The starting design is a 72-residue helical minibinder set against an archaeal JAB1/MPN/MOV34 metalloenzyme domain-containing protein. Every complex described here is a model, and every binding outcome is a prediction drawn from those models, not a measurement.

Target: MRTWSTTRSASTRRGRRRRSPRVRLENSGNSCSVDGAMFEVYFDSAAMAKAEGHFRQAAAKRMEAIGFFLGSVHSWKGEKFVRATDYVTAENDSTSVSVRFATGAFPRLAERITGKGLIVAWAHSHPGFGAFMSETDVRTHESCFDGEYNYALVIDPVRGEKKVFKVDGGEVREASFAVVEKRK

Starting design: MSIEERFKKLLKSKDPYEDVRNDPEFQKFLKKKIKKFLKQGLSDEEIKKQLKNFRKLANFMYLYYDDYFKKQ

Computed backbone of the complex, before any changes:
């Protein structure tokens, strides 16, 4: 599946509220505030699709993959949220976390993030073993991405799971998120 | 104000890793980018945002994957 917003799960006994708050795929002007929730992170569907495609390609080679989301911080009715509008990674990330980057990867990544806003999340894959933050992932987040509006996205492209996390003082929590599409 | 003084001011952000801040290739990269951004007319605030991104990326690459920053 290319977007997570197409949640078509059978309802629970309580009904539609349980069908993943994946939400209104709304791209009309004043629809930022969707039914029932303000999400902490809103991923543009194109950016999420790039990350998922990258992670699936790496998983086909039995490798983990990693990348970064660029975006910005916004406010709505006094509440802050993040938009993640672009996904970038090193060229051919088949040389991912379990393999050292080639010489020159930093300049290529740096050029790809130039002018695209702030790094708002890092993302990596756990092919076949679930979407969670390992102890190593937590230490990485604390060392490199401990800002107030920095998130971690973990995708298991084999099981079809994805979760967003925030780390505060060594404590991991899930953060709410949505995948949104632009209006045609 | 001299360009060098402006570069020093823009490079002064706190960085969690001393080795990253003192790495000659990282410093060379930052100076080149700052010069380019100034020629493009970016404000100091916009330049600081870009430098934050580069420092995050450099710290990550230094910790886990990139021989670019490590001594041999």
């Amino acid at each position: 599946m290319r977007t997570w917003s197409t949640t078509r799960s059978a309802s629970t006994r309580r009904g539609r509220r349980r069908r993943s708050p994946r939400v209104r795929l709304e791209n009309s002007g004043n629809s930022c505030s969707v039914d029932g929730a303000m999400f902490e992170v809103y991923f543009d569907s194109a950016a999420m699709a790039k990350a998922e495609g990258h992670f699936r390609q790496a998983a086909a080679k039995r490798m983990e993959a990693i990348g970064f989301f660029l975006g910005s911080v916004h406010s709505w009715k006094g509440e802050k949220f993040v938009r993640a509008t672009d996904y970038v990674t090193a060229e051919n990330d088949s040389t991912s976390v379990s393999v050292r980057f080639a010489t020159g990867a930093f300049p290529r990544l740096a050029e790809r993030i130039t002018g695209k806003g702030l790094i708002v999340a890092w993302a990596h894959s756990h092919p076949g073993f679930g979407a969670f933050m390992s102890e190593t992932d937590v230490r990485t987040h604390e060392s490199c991405f401990d800002g107030e509006y920095n998130y971690a996205l973990v995708i298991d492209p084999v099981r079809g799971e994805k979760k967003v996390f925030k780390v505060d003082g060594g404590e991991v929590r899930e953060a709410s998120f949505a995948v949104v599409e632009k209006r045609k | 104000m001299s360009i060098e003084e402006r570069f020093k001011k823009l490079l002064k952000s706190k960085d969690p890793y001393e080795d990253v801040r003192n790495d000659p290739e990282f410093q060379k990269f930052l100076k080149k980018k700052i010069k380019k951004f100034l020629k493009q007319g970016l404000s100091d605030e916009e330049i600081k945002k870009q430098l934050k991104n580069f420092r995050k990326l450099a710290n990550f690459m230094y910790l886990y994957y990139d021989d670019y920053f490590k001594k041999q």

The binder meets the target with its third and fourth helices. Its Phe26, Phe29, Leu57 and Met61 gather around the target's Phe106, while its Lys33 forms a salt bridge with the target's Glu111. Binder Asn53 and Phe60 reach the neighboring strands. Each trial is compared with the reference, the best design so far.

What does Y64R do to the fourth helix, where binder Tyr64 rests on target Thr140?

Result: Predicted affinity increases, and the edit is kept. Arg64 still packs on Thr140, now hydrogen bonds to it and to the target's Val99 backbone, and forms a salt bridge with target Asp137. A long, positive side chain probably suits this polar, acidic patch.

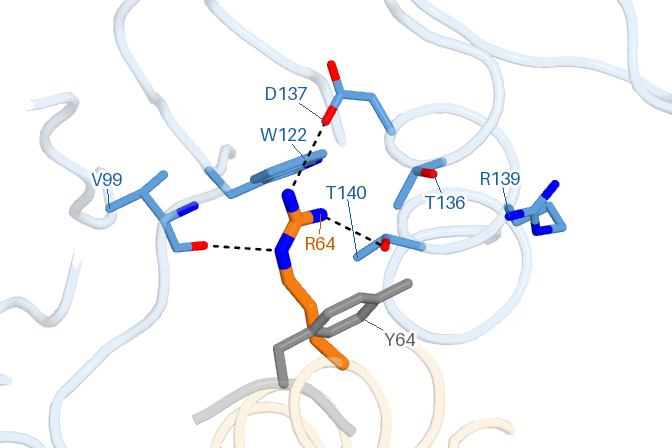
Y64R, with the old side chain gray, the new one orange and target residues, including Val99, Asp137 and Thr140, blue. Only one of the repeated predictions is pictured each time, with dashes for its possible hydrogen bonds; the text counts only contacts that most of the models share.

How does K56Q fare, given that binder Lys56 packs on the target's Ile119 and Phe145 and hydrogen bonds to its Asn150 and Ile119 backbone?

Result: It ranks higher and joins the reference. Gln56 retains the Phe145 and Asn150 contacts, and the pose shifts so that binder Tyr17 hydrogen bonds to target Ser143. A neutral amide may sit more easily beside this partly nonpolar surface.

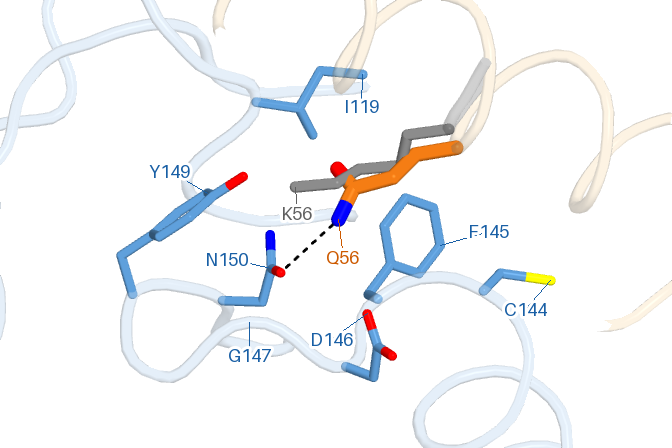
K56Q beside target Ile119, Phe145 and Asn150.

What happens when F69A trims binder Phe69, which leans on target Phe106?

Result: The edit is computed to be unfavorable and is dropped. Ala69 makes no lasting contact, which suggests that the ring supplies useful nonpolar packing.

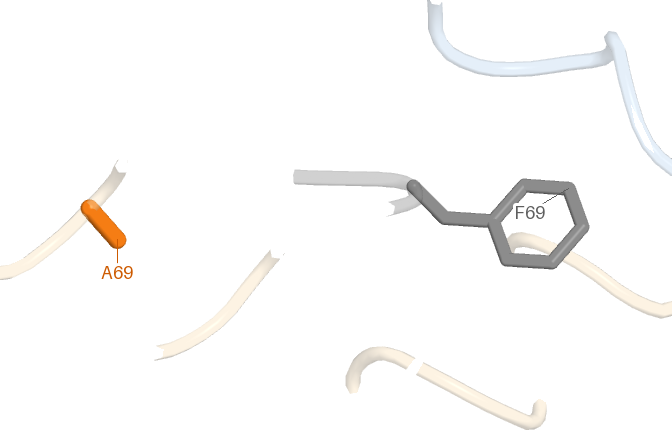
F69A, with the old binder laid onto the new pose and no target residue close enough to draw.

Does S2T matter in the binder's opening loop, where Ser2 has no steady hold on the target?

Result: The ranking is about the same, so serine stays. Thr2 is likewise free of the target.

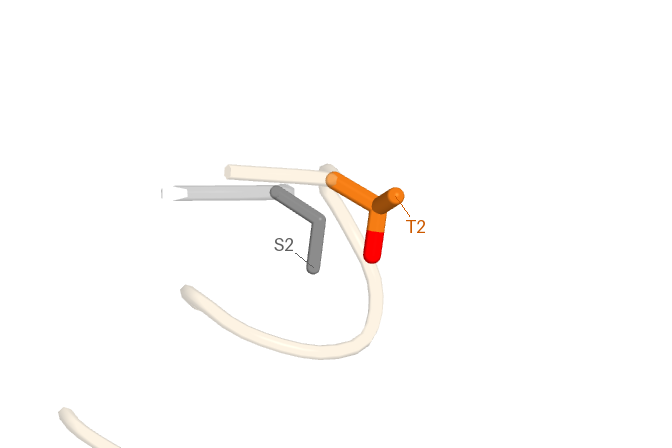
S2T, with no target residue near enough to show.

What comes of K52N, where binder Lys52 only grazes target Tyr149?

Result: Predicted affinity hardly moves, and the edit is not kept. Asn52 hydrogen bonds to Tyr149, but at the exposed rim such a bond may merely replace one to water.

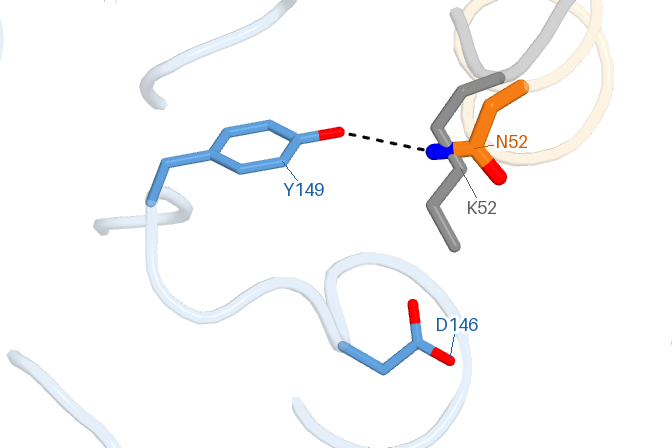
K52N near target Asp146 and Tyr149.

How does D67V affect a site where binder Asp67 brushes target Arg100?

Result: There is no clear predicted change, and aspartate remains. Val67 finds no steady partner, and the faint original contact seems to count for little.

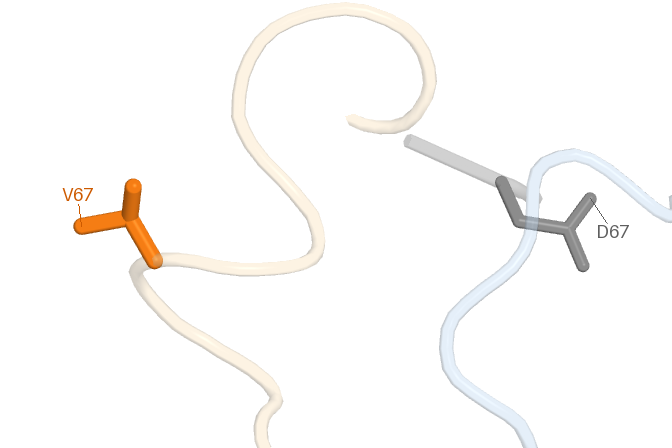
D67V, with the old binder superimposed on the new pose and no target residue in drawing range.

What about Q72H, which replaces the binder's terminal Gln72, a residue without a stable target contact?

Result: It ranks level with the reference and is set aside. His72 does not engage the target either.

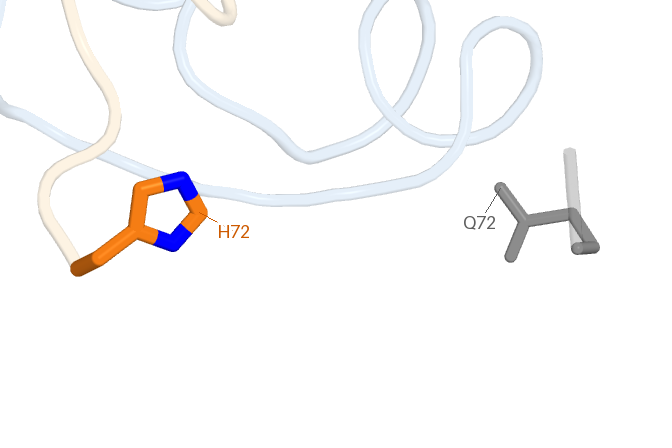
Q72H, with the old binder overlaid on the new pose and no target residue close enough to appear.

What follows from N53E, when binder Asn53 packs on the target's Ile113, Leu118 and Ile119 and hydrogen bonds to the backbone of Gly117 and Ile119?

Result: This is a predicted loss, so asparagine stays. The pose shifts, and Glu53 keeps only the Leu118 packing and the Ile119 bond. Asparagine can both donate and accept hydrogen bonds along a strand edge, whereas charged glutamate only accepts and is probably too long.

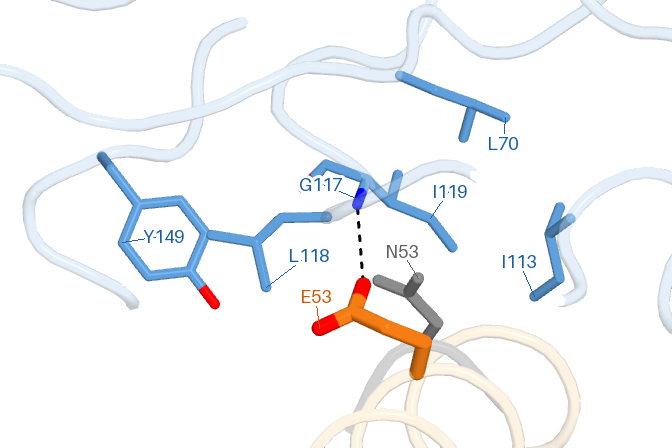
N53E among target Ile113, Gly117, Leu118 and Ile119.

What is the effect of Y68H, with binder Tyr68 just skimming target Phe106 in the reference?

Result: The edit is computed to be roughly neutral and is left out. His68 has no steady contact, but there was apparently little to lose.

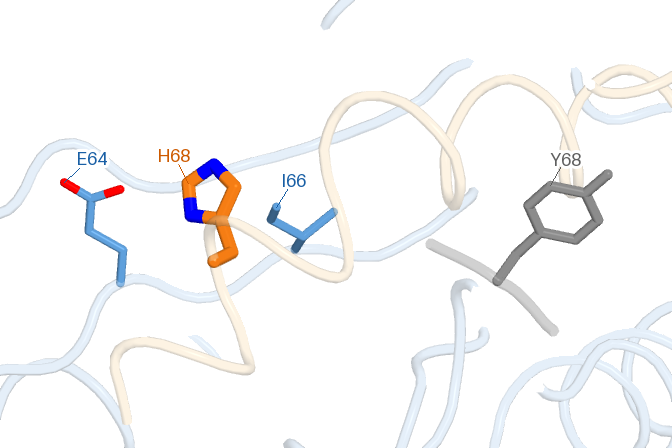
Y68H near target Glu64 and Ile66, with the old binder laid onto the new pose.

Does D66E alter anything by lengthening binder Asp66, which now lacks a consistent target partner?

Result: Predicted affinity is essentially unchanged, and the reference stands. The longer acid finds no partner either.

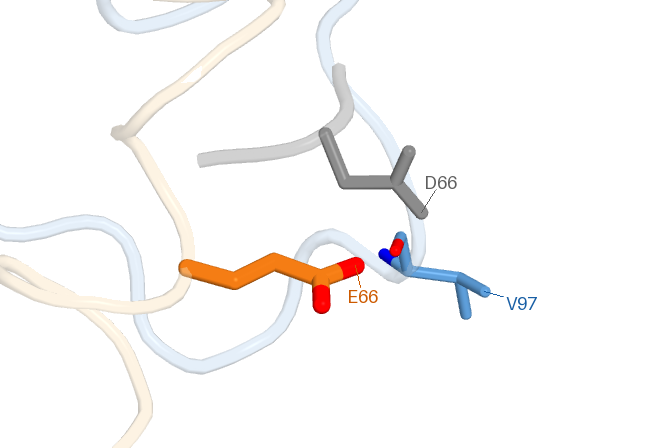
D66E near target Val97, with the old binder overlaid on the new pose.

How does the third helix take F26L, where binder Phe26 lies against target Phe106?

Result: A large predicted loss rules the edit out. Leu26 makes no steady contact, the pose shifts, and binder Phe29 loses its packing on target Ala110. The ring's size and shape probably help seat the whole helix.

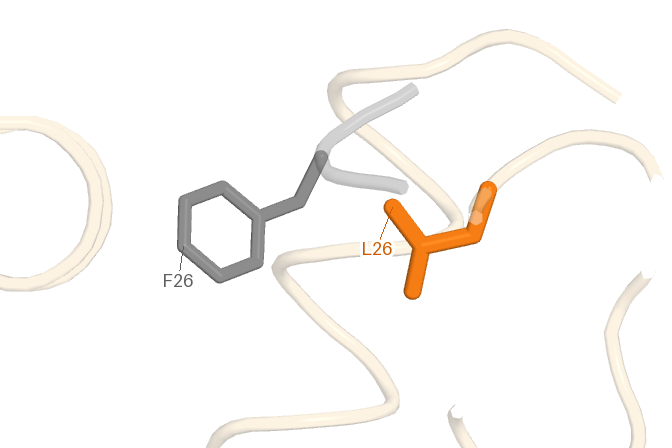
F26L, with the old binder superimposed on the new pose and no target residue near enough to draw.

What does F29K do in place of binder Phe29, which covers target Phe106 and Ala110?

Result: It ranks lower and is discarded. Lys29 touches target Ala102 instead, giving up both original contacts. A flexible, charged side chain is likely a poor cover for this nonpolar patch.

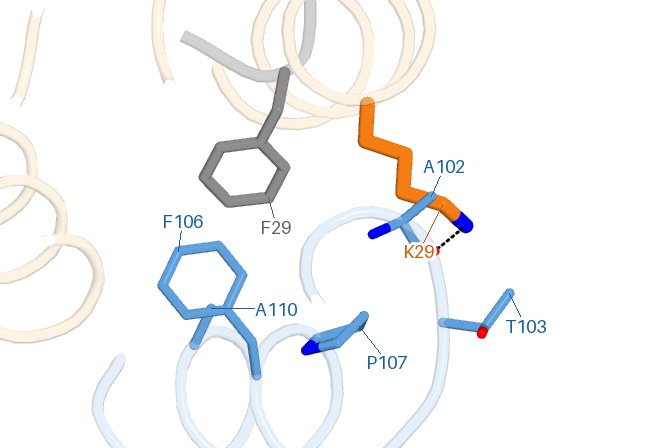
F29K beside target Ala102, Phe106 and Ala110.

Where does F37L lead, given that binder Phe37 packs on target Thr114?

Result: Predicted affinity decreases, and phenylalanine stays. Leu37 scarcely reaches Thr114, and binder Gln50 loses its hydrogen bond to the target's Gly115 backbone. The larger ring may brace this end of the interface.

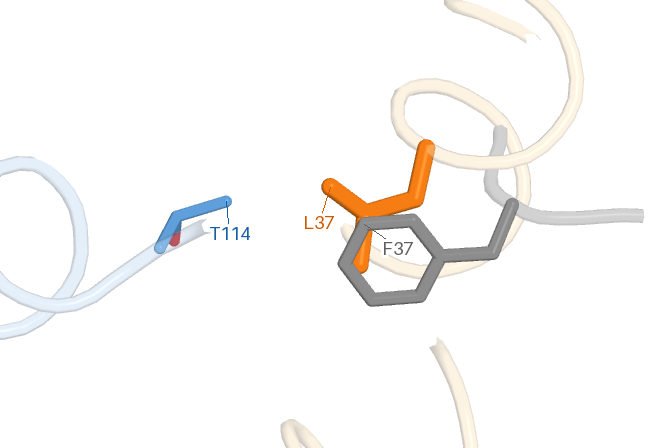
F37L next to target Thr114.

What if F29L puts an aliphatic side chain where binder Phe29 meets target Phe106 and Ala110?

Result: The edit is computed to be unfavorable and is not adopted. Leu29 retains Phe106 but misses Ala110. Since lysine also loses that contact, the position seems to need the ring's breadth as well as nonpolar character.

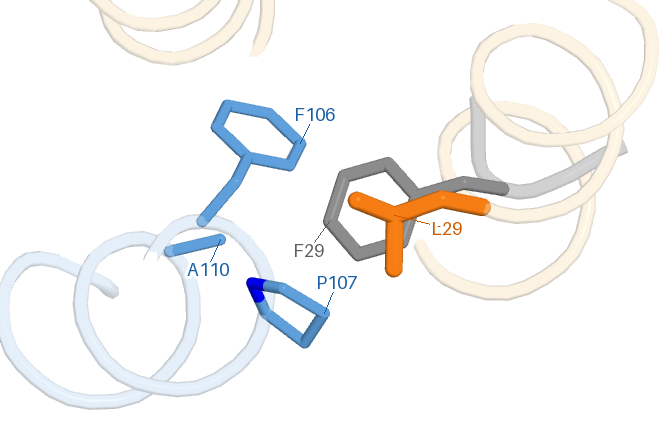
F29L beside target Phe106, Pro107 and Ala110.

How does N53W fare, setting an indole where binder Asn53 packs on target Ile113, Leu118 and Ile119 and bonds to the Gly117 and Ile119 backbone?

Result: It ranks far lower and is rejected. The model cannot place this binder reliably, so no new contacts can be assigned. Together with glutamate, the outcome suggests a snug site suited to a small amide.

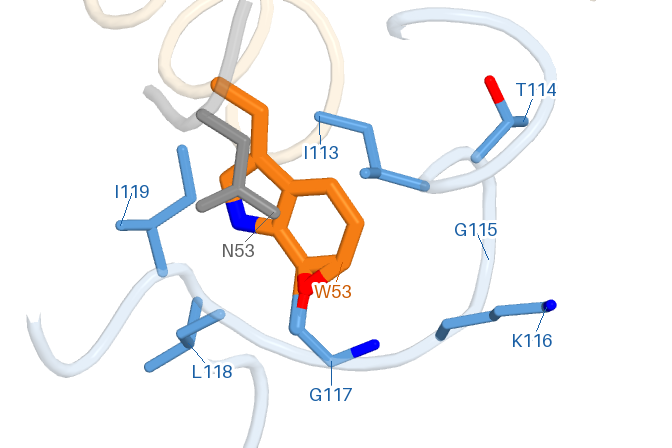
N53W with the target stretch from Ile113 to Ile119.

What does K14V bring to a binder loop where Lys14 makes no sustained target contact?

Result: It gives a predicted gain and enters the reference. Val14 has no steady contact either. Elsewhere, binder Arg55 forms a salt bridge with target Asp146, and binder Glu25 and Tyr65 pack on target Phe101 and Asp93, respectively. The effect may be indirect, as the contacts at position 14 do not explain it.

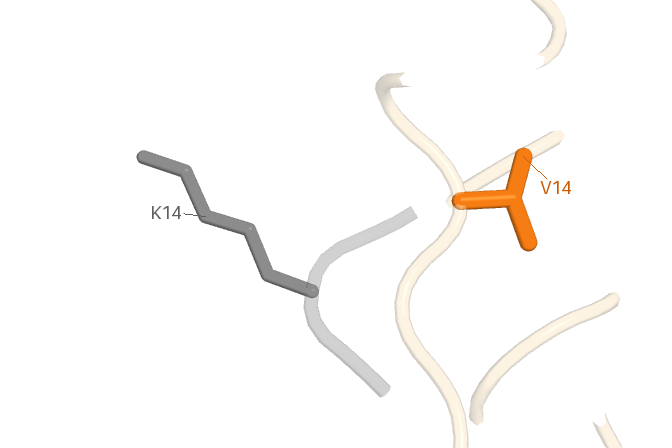
K14V, with the old binder laid onto the new pose and no target residue close enough to show.

What happens with M61F, where binder Met61 packs on the target's Arg100, Phe101, Ala105, Phe106 and Leu109 and makes a backbone hydrogen bond to Arg100?

Result: Predicted affinity stays about level, so methionine remains. Phe61 keeps the nonpolar partners but loses Arg100. The pose shifts and neighboring contacts are traded, perhaps balancing out.

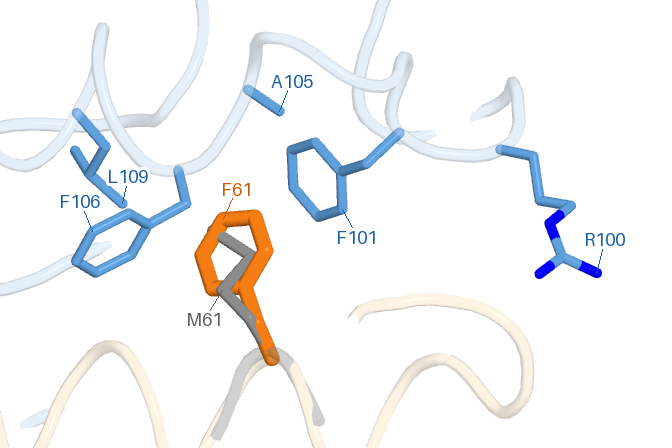
M61F among target Arg100, Phe101, Ala105, Phe106 and Leu109.

The best design overall carries K14V/K56Q/Y64R. It ranks far higher than the start, and its interface is predicted with confidence.

Final design: MSIEERFKKLLKSVDPYEDVRNDPEFQKFLKKKIKKFLKQGLSDEEIKKQLKNFRQLANFMYLRYDDYFKKQ

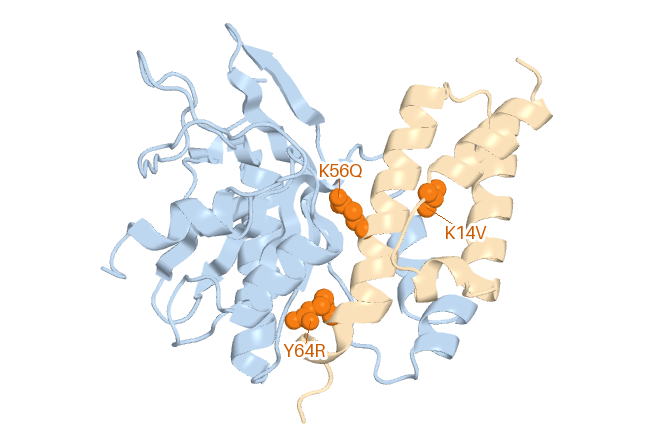
The whole final complex, with the target pale blue, the binder pale orange and side chains that differ from the start as orange spheres.

The predictions favor broad nonpolar cover for the target helix bearing Phe101, Phe106 and Ala110. Binder positions 26 and 29 prefer phenylalanine, as does 37 beside target Thr114, while 61 accepts methionine or phenylalanine. Phenylalanine also outranks alanine at 69, although its partners vary and include target Ile66 and Ala90 in the final model. Binder Leu57 and Phe60 contribute extensive modeled packing but are untested.

Around this core, the models favor asparagine at binder position 53 for the target's Gly117 and Ile119 backbone, glutamine at 56 near target Phe145 and Asn150, and arginine at 64 beside target Thr140, though its salt bridge to Asp137 is absent from the final model. Valine at 14 is favored for unclear reasons, and the edits tried at 2, 52, 66, 67, 68 and 72 make little predicted difference. The changes to avoid, by these predictions, are shrinking the contacting phenylalanines, putting lysine at 29, and placing an acidic or bulky side chain at 53.